Side-chain substitutions in a nanobody designed against YbeY

The target was endoribonuclease YbeY from Candidatus Azambacteria.

Target sequence: MKESVIVDVRNFTRRNAYVPAVKRAIAAALLLCGKKGMYEVSVAIVGNAQMRSLKQEWKGESTVTDVLSFPFSDFQEMKGARTQRVAESLGEIVICAPYAERQAKELGISVKDNMITLAAHGAIHLCGIDHEISEREYEKTLAIQKKVLQIVTKRVNI

Starting nanobody, numbered sequentially along the chain: QVQLQESGGGLVQAGGSLRLSCAASGRTYLIKMVGWFRQAPGKEREFVAAIRFGGGGTYDADSVKGRFAISRDNAKNTVYLQMNSLKPEDTAVYYCAATIGRRVSVKAEEYDYWGQGTQVTVSS

Backbone model:
Amino acid sequence: MKESVIVDVRNFTRRNAYVPAVKRAIAAALLLCGKKGMYEVSVAIVGNAQMRSLKQEWKGESTVTDVLSFPFSDFQEMKGARTQRVAESLGEIVICAPYAERQAKELGISVKDNMITLAAHGAIHLCGIDHEISEREYEKTLAIQKKVLQIVTKRVNI
Amino acid sequence: QVQLQESGGGLVQAGGSLRLSCAASGRTYLIKMVGWFRQAPGKEREFVAAIRFGGGGTYDADSVKGRFAISRDNAKNTVYLQMNSLKPEDTAVYYCAATIGRRVSVKAEEYDYWGQGTQVTVSS
């Protein structure tokens, strides 16, 4: 199978990160967003305190959330000599594992399924789709997330 | 709080090679970029190379292009600077630095955490 997305996952917790499912979810989401070509996405799996620290540094809020995205487009581009890249970086996704676990329990779904959905959500945001701006983008986000879940869980629909 | 520790410096003949390491510890999930800077006696600190932690981008100063290569090992939270074809003018104290900010920069003042430095001396 041709790999069009390189996904690097770092787990800063002792919890299961469901790495293969997270990688597949991101790849599927990027494809559904129309991202064609060679891309790189970094993922960090963090705990509540780590997420609070990241959110404070990035948004100035000391709250915990399920997922954050740091799009590469939000960074000021450096000037000067740039080393050749094999894949274009889209940015970083941060998932709070304990939050995702509580959220899965509350929703009555598996932790794995919720991790897939959160990874897809982060990837959609890296594509420039911001569901907080419009109802149309919100509906698009939900549709992509549902499709990604079907793809990654290998559910057979007849 | 992020701590950085350089290693791998030393004395080497011109044309030789060294590999510097920068081991990161503490709140490493905050790091967005690691850069190498150097300072020769009587000169200002200058940018050498940098690598993004959130993606595969690397950057190098024109003075070291083609001779130095920056890389990382995320499992070890370590950044490396491979220095080849060393010249006497590469003699300096080499510092690794990290930023937790959203800016990708070659400017030293934009980096939040600094190592103590490691001496590299290139004899002719």

All structures and binding changes described here were predicted by computer, and none was measured.

The first variant, Y29F/M33L, underperformed the starting design in silico. Both positions lie in CDR1, where Y29 had rested against target F12, Q50 and L54, and M33 against target M78. The substitutions were conservative, removing a hydroxyl and trading a flexible side chain for a branched one, yet the variant could not be placed reliably. The starting design remained the baseline.

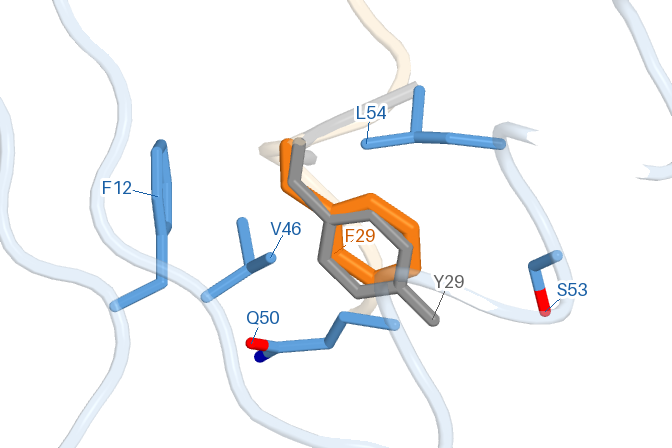
Y29F beside target F12, Q50 and L54, with the old side chain in gray, the new one in orange and target residues in blue. Only one of the repeated predictions is pictured each time, with dashes for its possible hydrogen bonds; the text counts only contacts that most of the models share.

G57S/R102L performed about as well as the baseline in silico and was not kept. In CDR2, G57 had only grazed target R85, whereas S57 made a backbone hydrogen bond to target E40. In CDR3, R102 had lain against target W58, D74 and F75, forming a salt bridge with D74. Leucine gave up that bridge and settled among target W58, F70 and F72, an aromatic patch suited to a nonpolar side chain. Gains and losses may have cancelled.

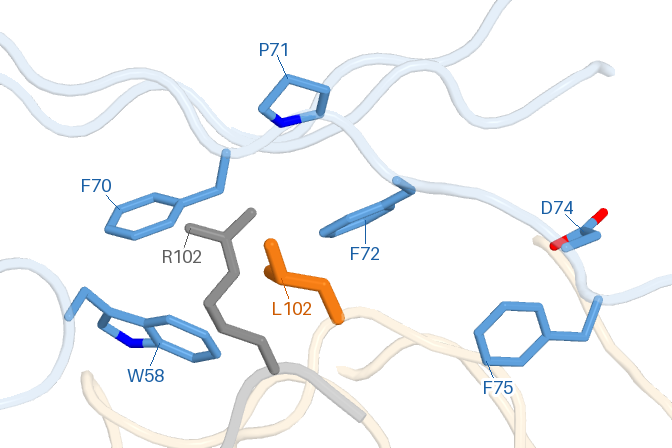
R102L with target W58, F70, F72, D74 and F75.

Y29Q/Y59R was expected to reduce affinity sharply. It removed the ring that met target F12 and L54, along with that of CDR2 residue Y59, which had leaned on target M78 and R82. An arginine near R82 might also be repelled, but with no trustworthy model of the complex, that remained a guess.

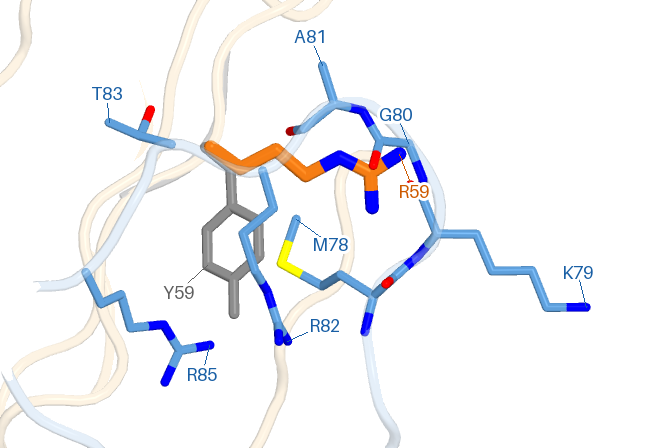
Y59R, overlaid on the baseline pose, near target M78, R82, T83 and R85.

Y29T/G57N underperformed by a wide margin in silico, and its binding mode was unresolved. Threonine is probably too short to reach across target F12, Q50 and L54 as tyrosine had. Asparagine in place of glycine could also have strained CDR2.

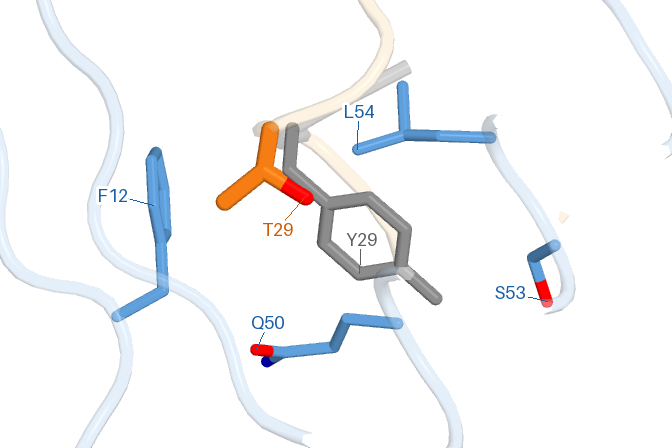
Y29T, overlaid on the baseline pose, with target F12, Q50, S53 and L54.

L30Y/Y59L was expected to hurt considerably. L30, in CDR1, had sat against S53 and L54 on a target helix, where tyrosine may have been too bulky. Leucine at binder position 59 meanwhile offered less surface to target M78 and R82. No dependable arrangement emerged to test either idea.

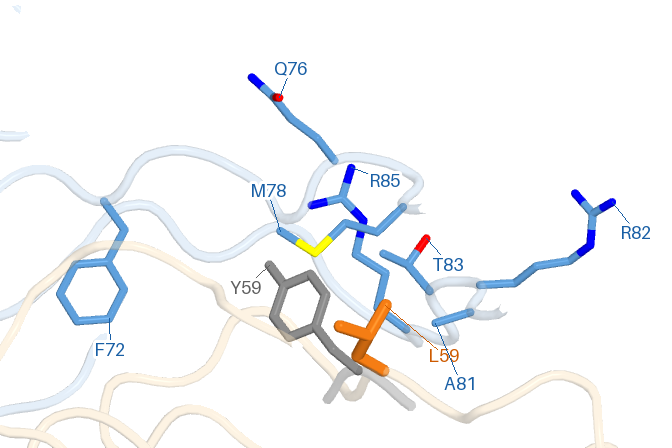
Y59L amid target M78, A81, R82 and T83.

The CDR3 pair R102F/V104P was expected to reduce affinity. Phenylalanine could not preserve the salt bridge to target D74, and proline constrained the loop where V104 had touched target F75 and M78. The new contacts were uncertain, so either substitution could have been responsible.

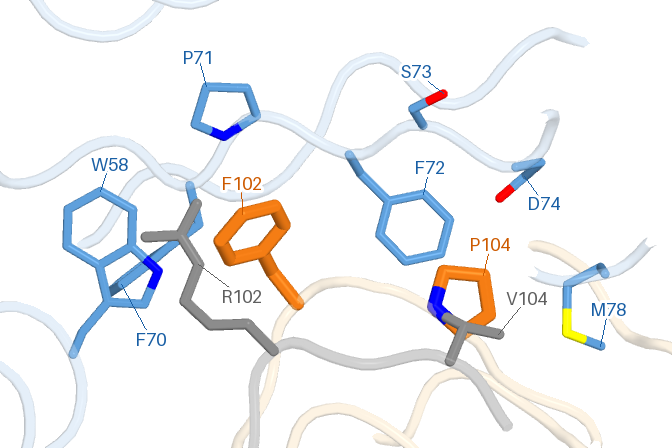
R102F/V104P with target W58, F70, F72, D74 and M78.

R102L/V106F underperformed in silico and gave no convincing complex. V106, in CDR3, had contacted target M78. Because R102L had been tolerated alongside G57S, suspicion fell on the larger ring at position 106, although the serine might have masked a cost of the leucine earlier.

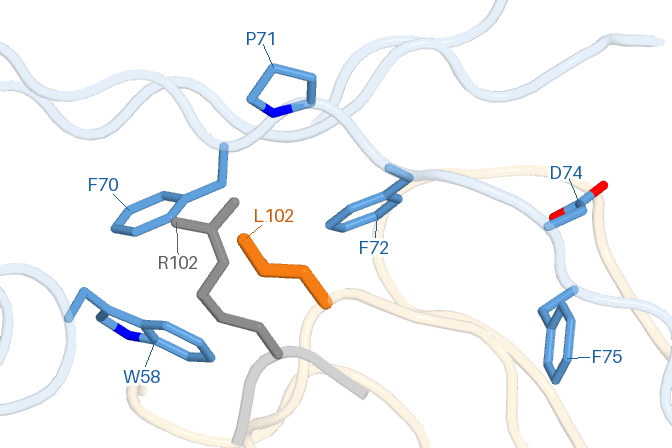
R102L shown against target W58, F70, P71, F72, D74 and F75.

With T28W/Y29N, affinity was expected to fall steeply. T28, in CDR1, had merely brushed target R10 and F12, while Y29 had been well seated against target F12, Q50 and L54. The variant's placement was unclear, but the result fitted a need for a large ring at position 29 that a neighbouring tryptophan could not meet.

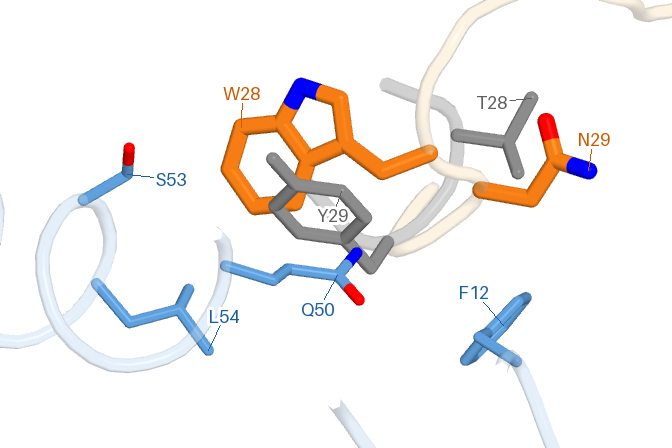
T28W/Y29N near target F12, Q50, S53 and L54.

Y29R/R102D was expected to hurt binding badly. On the baseline geometry, it would put a charge against hydrophobic target F12 and L54 and turn the attraction to target D74 into repulsion. Both are plausible penalties, though the variant's own geometry was too uncertain to confirm them.

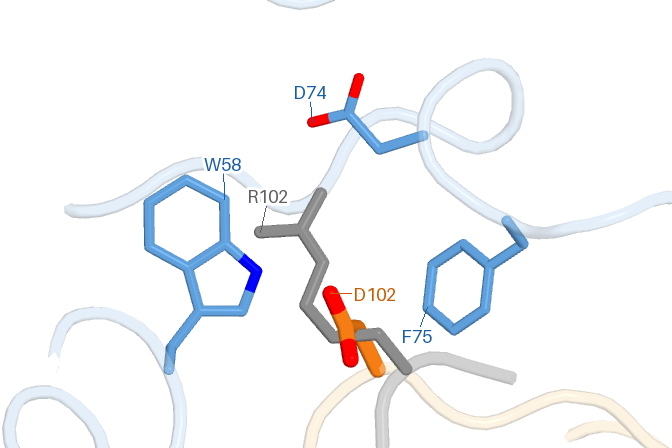
R102D, overlaid on the baseline pose, beside target W58, D74 and F75.

T28Q/R52I underperformed the baseline in silico. R52, in CDR2, had lain against target F72 and close to the like charge of target R85. Removing that repulsion might seem helpful, but isoleucine may lack the reach to maintain the F72 contact. Without a reliable structure, a cost from the peripheral T28Q could not be excluded.

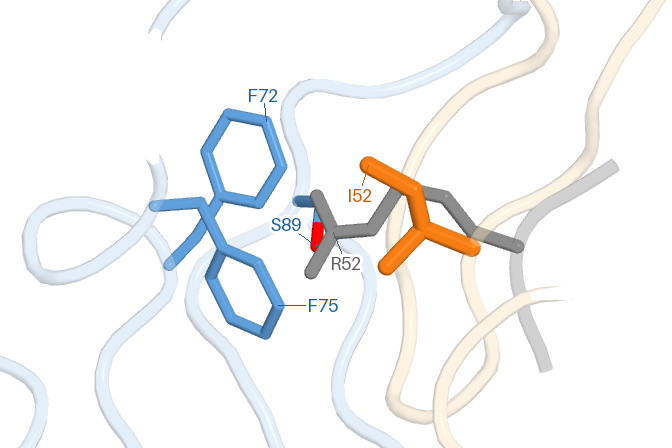
R52I with target F72, F75 and S89.

G55S/V106W was expected to reduce affinity, and its position on the target was poorly defined. G55, in CDR2, had scarcely reached target E40, though the loop may have needed its flexibility. Tryptophan was another aromatic replacement for V106 in an underperforming variant, which suggested limited room beside target M78.

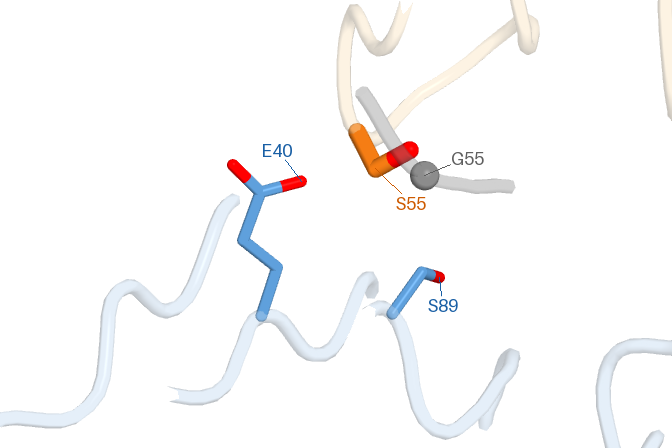
G55S near target E40 and S89.

Y59I/S105N left predicted affinity essentially unchanged. Where Y59 had met target M78 and R82, isoleucine lay against target F75, A81 and T83, so a nonaromatic side chain could apparently serve here. In CDR3, S105 had skimmed target M78, and asparagine found no consistent partner. Binder D62 gained a salt bridge to target R82 as binder R102 lost its bridge to target D74, perhaps an even trade. The starting design was still the baseline.

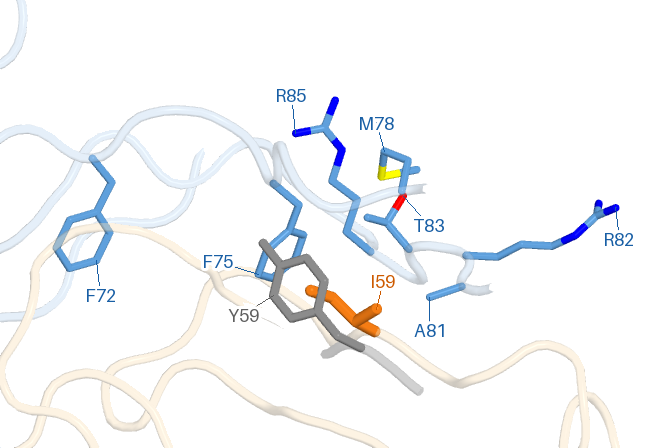
Y59I among target F75, M78, A81, R82 and T83.

G57T/R103K outperformed the baseline in silico. Where glycine had offered almost nothing, T57 hydrogen-bonded to target E40 and packed against target R85, a dual role that suits a side chain bearing both a hydroxyl and a methyl. In CDR3, K103 lost the arginine's hydrogen bond to target Q76 and only grazed target D74. Elsewhere, binder F47 came against target M78 and binder R52 bonded to target S89. The contacts pointed to threonine as the likelier contributor, but it was not tested alone. Both substitutions entered the new baseline.

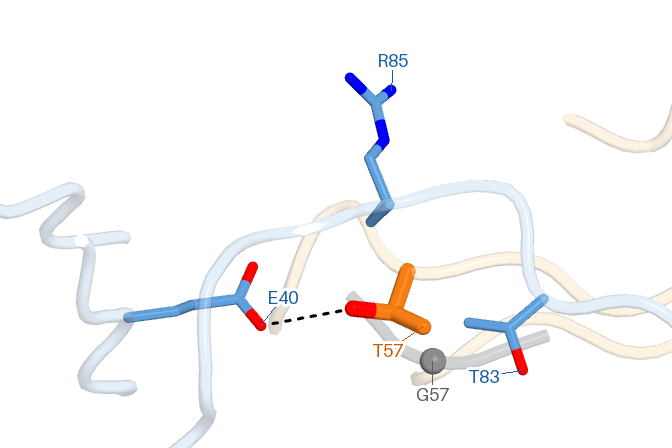
G57T with target E40, T83 and R85.

On that background, G54I/G56R was expected to enhance affinity greatly. These CDR2 glycines had held a target strand through backbone hydrogen bonds, G54 to target S42 and G56 to target E40. Both bonds survived, and the new side chains added to them. I54 spread over target D8, R10, F12, S42 and A44, while R56 lay along target I6 and formed a salt bridge with target D8. Binder R72 lost its own bridge to D8, and binder N77 gained a hydrogen bond to target R10. Covering more of the sheet while keeping the backbone pairing probably explained the gain, though the share of each substitution was unknown. Both were carried forward.

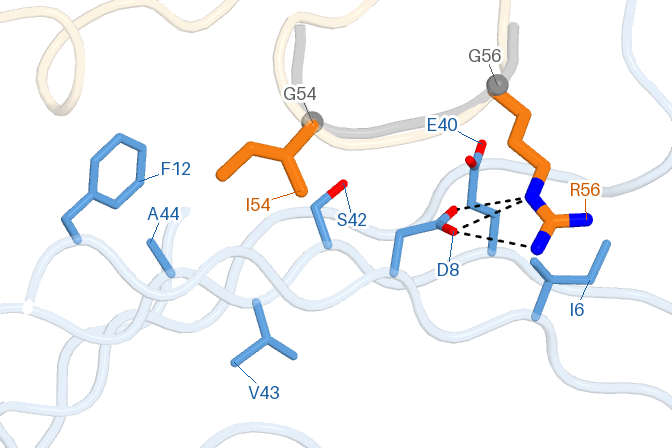
G54I/G56R with target I6, D8, F12, E40, S42 and A44.

T28I/V104P came out level with this baseline in silico and was not adopted. I28 made firmer contact with target F12 than threonine had, and P104 kept the valine's contact with target M78 while adding target F75. Against that, binder D62 lost a salt bridge to target R82, and binder K32 shifted from target F70 to W58. The extra local packing brought no evident net benefit. Proline was tolerated in this setting, so it need not have caused the earlier R102F/V104P result.

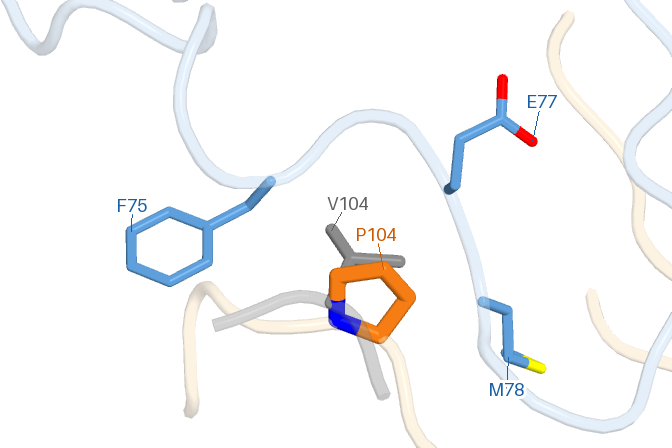
V104P beside target F75, E77 and M78.

The best design overall was G54I/G56R/G57T/R103K, which far outperformed the start in silico. Its interface was predicted with moderate confidence.

Final sequence: QVQLQESGGGLVQAGGSLRLSCAASGRTYLIKMVGWFRQAPGKEREFVAAIRFIGRTTYDADSVKGRFAISRDNAKNTVYLQMNSLKPEDTAVYYCAATIGRKVSVKAEEYDYWGQGTQVTVSS

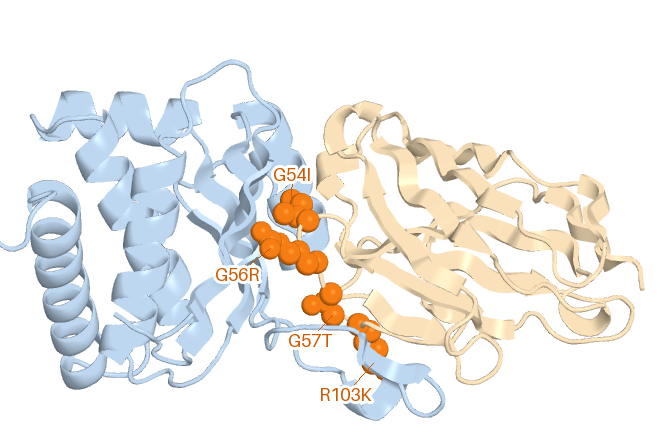
The whole final complex, with the target in pale blue, the binder in pale orange and the side chains of G54I/G56R/G57T/R103K as orange spheres.

Against this target, the predictions favored a CDR2 that kept its backbone hydrogen bonds to the strands and covered them with side chains. That meant a branched hydrophobic residue at 54 near target F12 and A44, a long positive one at 56 reaching target I6 and D8, and threonine at 57 between target E40 and R85. Because substitutions came in pairs, these individual preferences are inferences.

In CDR1, they favored keeping Y29 and L30 against the target helix around L54. Binder K32, never varied, paired with target E92, and binder R52 rested on target F72. Target M78 was surrounded by binder F47, Y59, V104 and V106, with a compact side chain apparently preferred at 106. Binder positions 59, 102 and 104 each accepted a nonpolar alternative in some context, without net gain. The predictions argued against replacing Y29, especially with a polar or charged residue, and against aromatic bulk at 106. More tentatively, they disfavored enlarging L30, shortening R52 or placing an acid at 102 beside target D74.